A nanobody against a tubulin/FtsZ GTPase domain

The starting design was a nanobody that laid its long CDR3 loop along a strand of its target, a tubulin/FtsZ GTPase domain-containing protein from unclassified Burkholderiales. The target sequence may represent just one domain of that protein, and both chains are numbered sequentially.

Target: MADTEMVILVAGLGGGTGSGVTPIMARLARAAGALTVATVVTPFEFEGEARSRTADTAIHHLKREADLLVRFSNQELMEATGDGIDQGKFFDLQNQRIAACLCELMNGNANAART

Starting nanobody: QVQLQESGGGLVAAGGSLRLSCAASGNTSNIRYMGWYRQAPGKERELVASISSDGSTIYADSVKGRFTISRDNAKNTVYLAMASLKPEDTAVYYCAALRYEVDDTGPIIIRIKRYWGQGTQVTVSS

Here is the predicted structure of the unmutated complex.
Amino acid sequence: MADTEMVILVAGLGGGTGSGVTPIMARLARAAGALTVATVVTPFEFEGEARSRTADTAIHHLKREADLLVRFSNQELMEATGDGIDQGKFFDLQNQRIAACLCELMNGNANAART
Amino acid sequence: QVQLQESGGGLVAAGGSLRLSCAASGNTSNIRYMGWYRQAPGKERELVASISSDGSTIYADSVKGRFTISRDNAKNTVYLAMASLKPEDTAVYYCAALRYEVDDTGPIIIRIKRYWGQGTQVTVSS
Repeated sequence: MADTEMVILVAGLGGGTGSGVTPIMARLARAAGALTVATVVTPFEFEGEARSRTADTAIHHLKREADLLVRFSNQELMEATGDGIDQGKFFDLQNQRIAACLCELMNGNANAART
Repeated sequence: QVQLQESGGGLVAAGGSLRLSCAASGNTSNIRYMGWYRQAPGKERELVASISSDGSTIYADSVKGRFTISRDNAKNTVYLAMASLKPEDTAVYYCAALRYEVDDTGPIIIRIKRYWGQGTQVTVSS
């Protein structure tokens, strides 16, 4: 895509503010001509069904509004890391995964021959 | 917002050297990458070299070992030293700068905008 601007949105979903605002920001950024990437974190199942439904609704909208959607599920990471990981180490790991993804997105834009 | 001014192009014999300069002015805060692209007649614009504000560099394979990019952060200026020039290096050379803006008052928004210079011609005669 021959865009002159890229917008990367990073949000945790499941709460009202992040889930409500993020799709609106994606639509506005894309309408303004930016290549729009939404990078989102979805909640744990133990946070309750209401938070999961709120996140799912936001994802449904983001699939339409953003050019790219990158999803990081807290539940999937918890299942992959197994029992015994402490909370601090868990979130460090998730943040490291998200940071690596963001670095690749930013480096790709810097190296791409797009205008 | 950001204006880029190239200089240093011209006509040079094969095997010769040139040094391109590009100065950024205007809103130069958070210019994370500066670099050079080139476009030969009938070809797409291609990345030649880029340098980040921390000094990390990337070169196109076709210029590795012959071109050196450098940056003076205090002057917001990027340089391309071109040596062992070949006729295939003939192109319009464009300076580019990537400015990053981060807004973290809600969802984190990273806005990346690329600015272009007007280009400077480099012609390498055989």

In CDR3, I108, I110 and I112 paired backbone to backbone with target V10, I8 and M6 and packed against their side chains. Nearby, binder P107 rested on target V21, and binder R111 formed a salt bridge with target E5. Binder Y33, Y37, L98 and Y100 met the target's C-terminal stretch, from M106 to A112.

All structures and all shifts in binding described here were computed, and none was checked by experiment. Each round made one change to the parent, the best design up to that point.

Round 1 changed P to K at position 107 and was disfavored by the calculation. The proline had sat against V21 on a target helix, whereas the lysine variant could not be placed reliably. A charged side chain probably suited this nonpolar spot poorly.

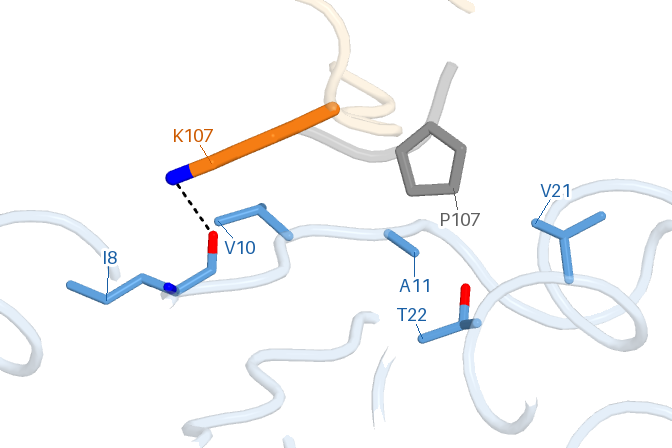
P to K at position 107 near target A11, V21 and T22, with the old side chain gray, the new one orange and target residues blue. The close-ups each come from a single predicted structure, whose polar contacts are dashed; a bond that most other predictions lack is treated as absent in the text.

In round 2, I to D at position 112 was predicted to diminish binding. The isoleucine had packed on target M6 within the strand pairing. Aspartate gave no trustworthy model, perhaps because burying a carboxylate against methionine is costly.

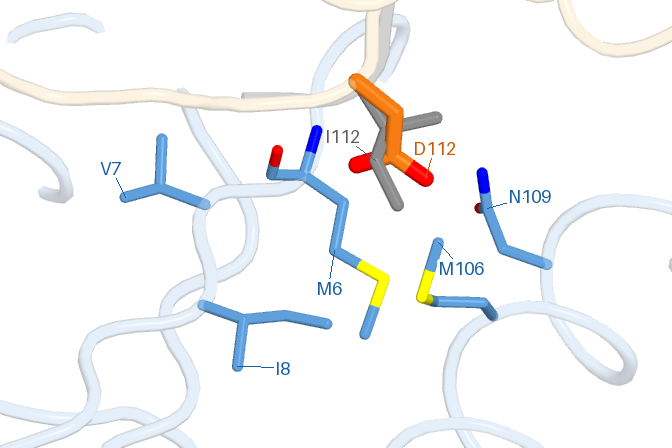
I to D at position 112, laid onto the parent's pose, with target M6, I8 and M106.

Round 3, S to A at position 50, scored about level with the parent, which was kept. This CDR2 serine had only grazed target N111, so there may have been little to lose, although the variant's placement was uncertain.

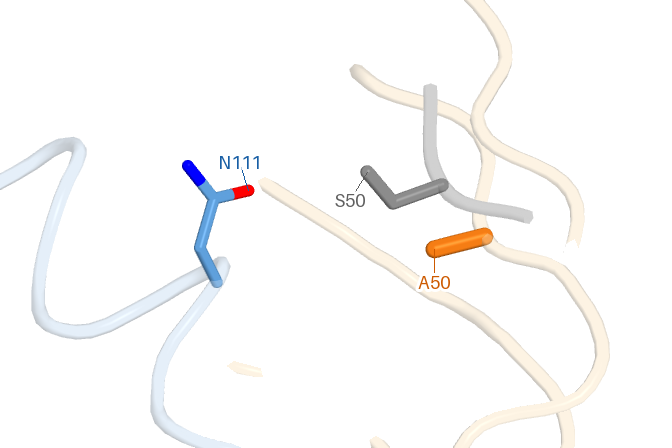
S to A at position 50 beside target N111.

The change in round 4, I to H at position 110, was expected to reduce affinity. Isoleucine had lain against target I8 in the middle of the paired strand. The histidine variant lacked a dependable pose, and its polar ring was plausibly a poor partner for that aliphatic surface.

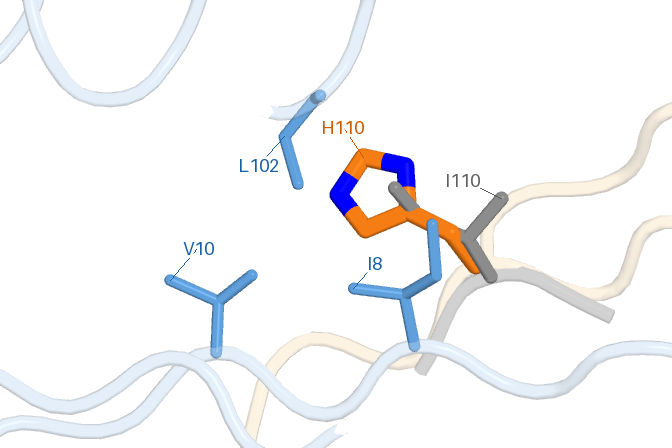
I to H at position 110 with target I8, V10 and L102.

Round 5 tried Y to L at position 100, with no appreciable predicted effect, and the tyrosine stayed. Leucine still packed on target M106 but lost the hydrogen bond to its backbone, while binder W116 gained a backbone hydrogen bond to target D3. The tyrosine's bond therefore looked dispensable.

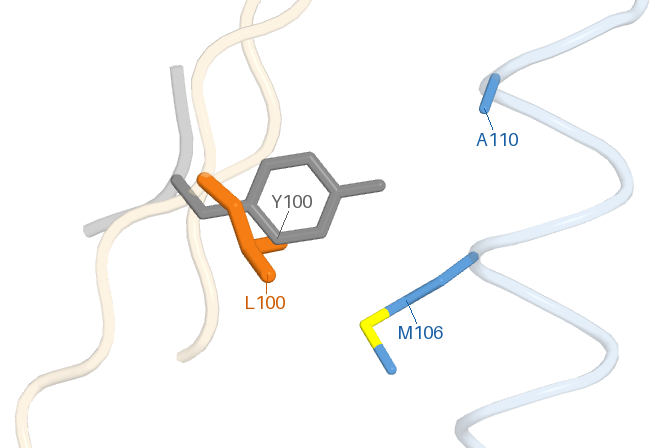
Y to L at position 100 with target M106 and A110.

In round 6, I to Y at position 110 scored below the parent. The isoleucine's fit against target I8 gave way to an unresolved binding mode. With histidine also disfavored, the site seemed to prefer an aliphatic side chain to a ring.

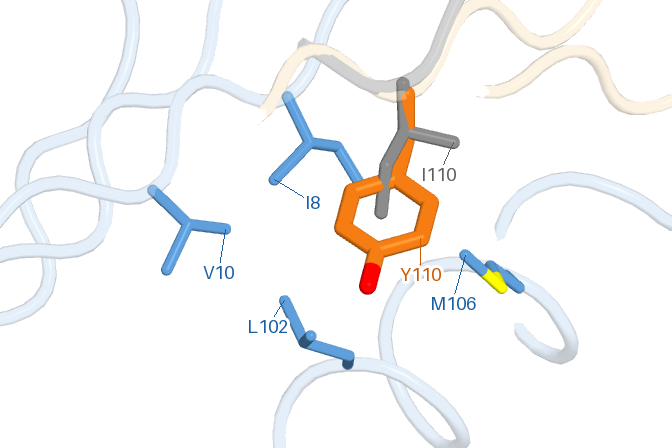
I to Y at position 110 with target I8, V10, L102 and M106.

Round 7 replaced I with R at position 108, which the calculation disfavored. The parent had both backbone pairing and side-chain packing with target V10, but the variant had no convincing pose. Long, charged arginine was presumably a poor match for valine.

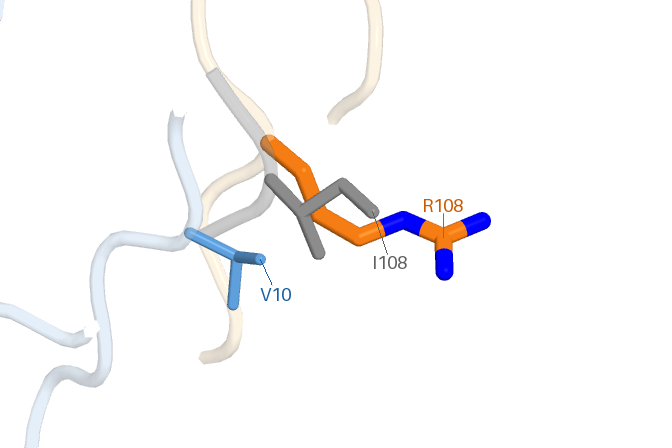
I to R at position 108 beside target V10.

I to W at position 108, in round 8, was predicted to diminish binding. Again no reliable model emerged to replace the contact with target V10. Hydrophobicity alone was apparently insufficient, and isoleucine's compact, strand-favoring shape may have mattered.

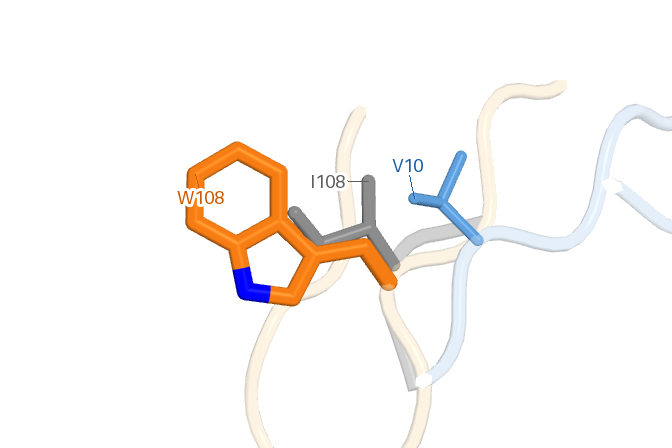
I to W at position 108 beside target V10.

Round 9 changed P to I at position 107 and was expected to enhance affinity greatly. Where proline had touched only target V21, isoleucine also reached A11, T22 and M25, probably filling the largely nonpolar patch between strand and helix that lysine had not suited. Elsewhere, binder I58 met target N111 and binder I112 gained a backbone bond with target E5. The salt bridge to E5 passed from binder R111 to binder R114, and binder Y100 let go of target M106. This variant became the parent.

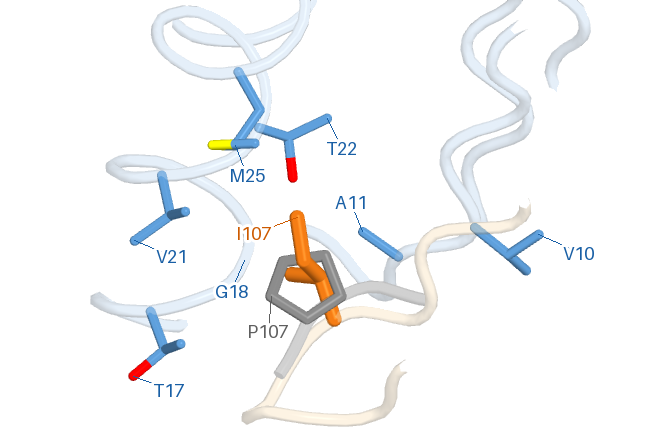
P to I at position 107 with target A11, V21, T22 and M25.

In round 10, Y to W at position 33 scored much the same as the parent and was not kept. The CDR1 tyrosine had hydrogen-bonded to target N107 and packed on A110. Tryptophan packed on both but lacked the bond, in what looked like an even trade.

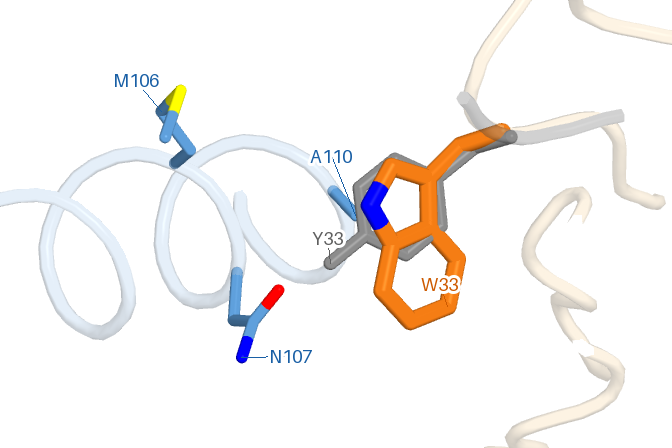
Y to W at position 33 with target M106, N107 and A110.

Round 11, L to Q at position 98, was predicted to boost binding. In this parent, the leucine only brushed target E5, N109 and A110. Glutamine hydrogen-bonded to the backbone of target M106, suggesting that a polar group was more useful beside this helix than a loosely packed leucine. Binder Y100 regained its packing on target M106, and binder I112 packed on target I8. Binder I58 lost touch with target N111, and binder R114 lost a backbone bond to target D3. Q98 was carried forward alongside I107.

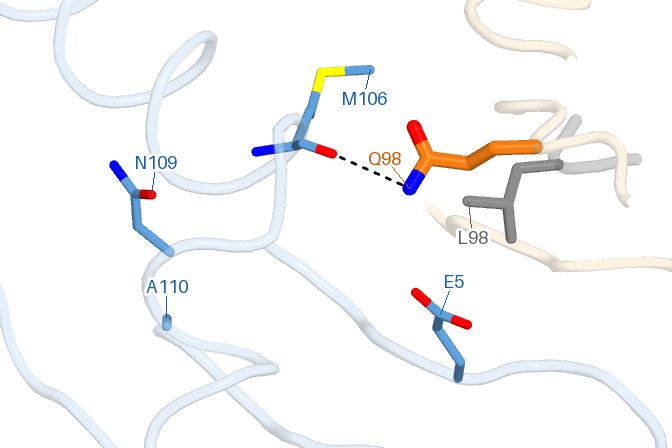
L to Q at position 98 with target M106, N109 and A110.

For round 12, I to V at position 112 left predicted affinity essentially unchanged, so isoleucine remained. Valine kept the backbone bonds to target E5 and M6 and the packing on M6 and M106, giving up the contact with I8. Unlike aspartate, it preserved the nonpolar, beta-branched character of the site.

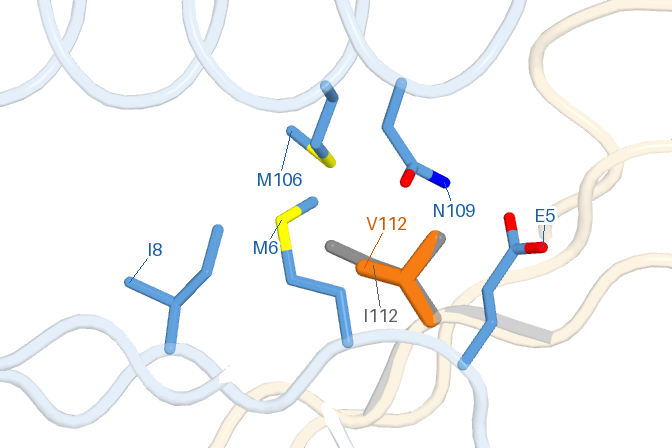
I to V at position 112 with target E5, M6, I8 and M106.

Round 13 made the Y to W change at position 33 on the parent carrying Q98, and the calculation strongly favored it. Tyrosine had bonded to and packed on target N107. Tryptophan did both and also covered target A110 and N111. The framework engaged the target's tail as well, with binder Y37 packing on T115, and binder R45 and L47 forming backbone bonds with T115 and A113, respectively. Only position 98 distinguished this from round 10, so the larger ring's predicted benefit appeared to depend on glutamine there. W33 joined the parent.

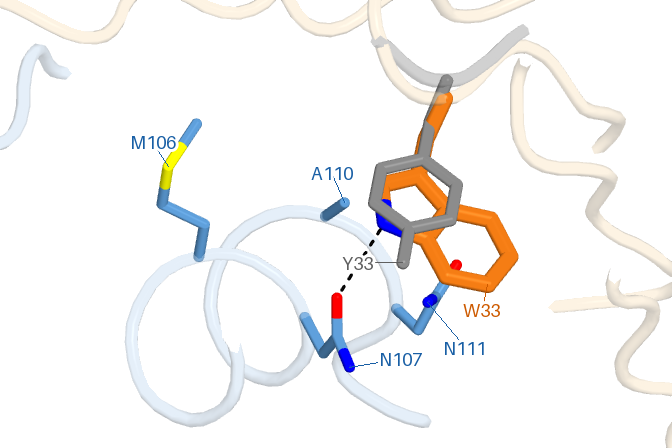
Y to W at position 33 with target N107, A110 and N111.

In round 14, I to P at position 108 scored far below the parent, and no credible pose was found. Isoleucine had paired with target V10 through its backbone. Proline has no amide hydrogen and fits strands badly, so it probably disrupted that pairing.

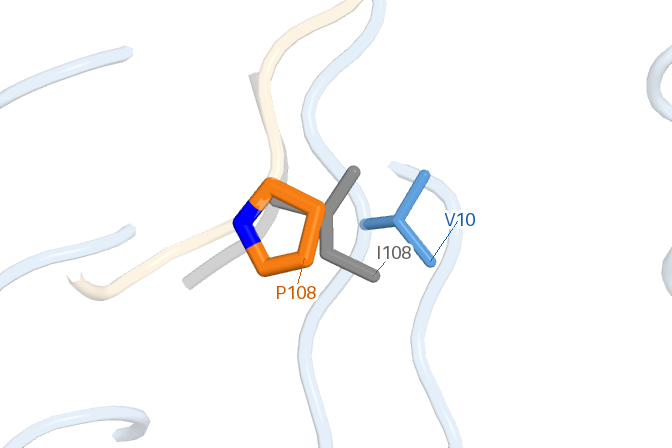
I to P at position 108 beside target V10.

Round 15 applied I to V at position 112 to the current parent, and the calculation was indifferent. Valine retained the pairing with target M6 and the packing on M6 and M106, and added a backbone bond to E5. Both it and binder I110 lost their packing on target I8. The parent was retained.

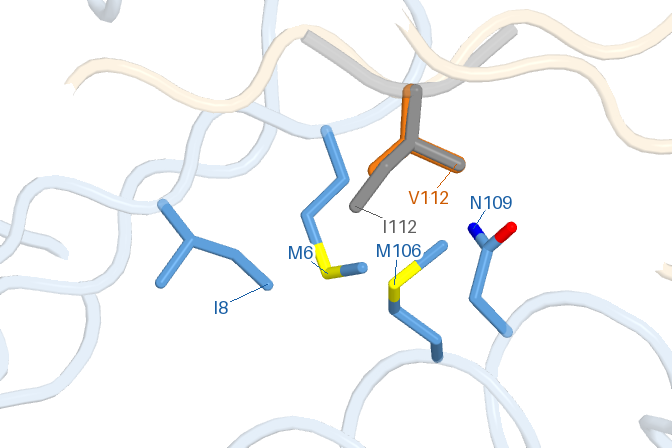
I to V at position 112 with target M6, I8 and M106.

Round 16, I to N at position 110, was expected to reduce affinity sharply. The parent paired and packed with target I8, while the variant's position could not be established. Asparagine is polar and a weak strand former, so it likely supplied neither of the things isoleucine offered.

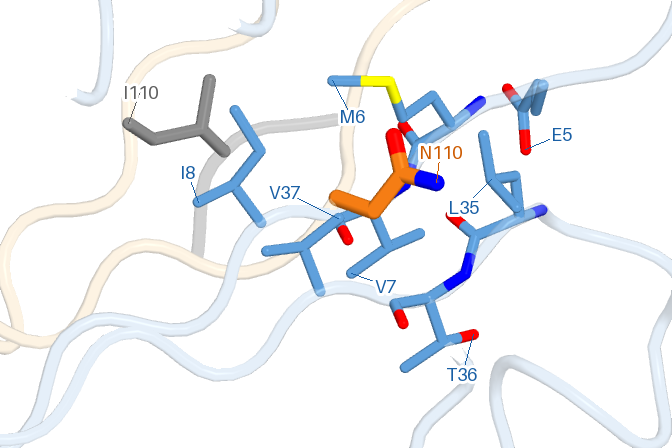
I to N at position 110, laid onto the parent's pose, with target M6, V7 and I8.

The best design came from round 13 and combined W33, Q98 and I107. It scored far above the start, with a confidently modelled interface.

Final nanobody: QVQLQESGGGLVAAGGSLRLSCAASGNTSNIRWMGWYRQAPGKERELVASISSDGSTIYADSVKGRFTISRDNAKNTVYLAMASLKPEDTAVYYCAAQRYEVDDTGIIIIRIKRYWGQGTQVTVSS

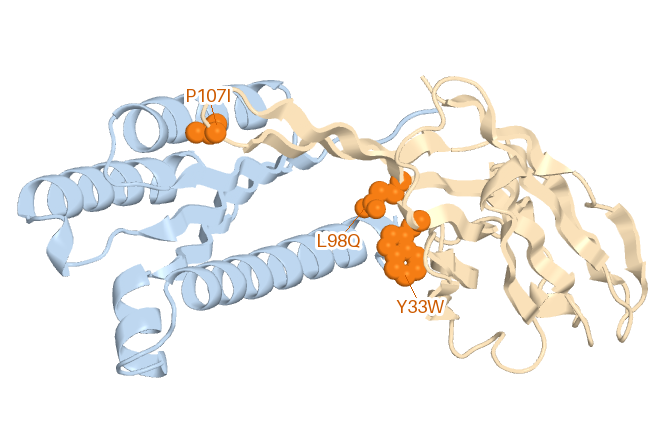
The final complex, with the target pale blue, the binder pale orange and the side chains that differ from the start as orange spheres.

For this target, the predictions favored a CDR3 strand paired with target M6, I8 and V10, with isoleucine at binder positions 108 and 110 and isoleucine or valine at 112. They also favored a branched hydrophobe at 107, against target A11, V21, T22 and M25. At the target's C-terminal helix, they preferred glutamine at 98 to bond to the M106 backbone and, in its company, tryptophan at 33 to cover N107, A110 and N111. Binder positions 50 and 100 seemed tolerant of the single substitution tried at each. The calculations argued against charges at 107, 108 and 112, large rings at 108 and 110, and above all proline at 108 or asparagine at 110.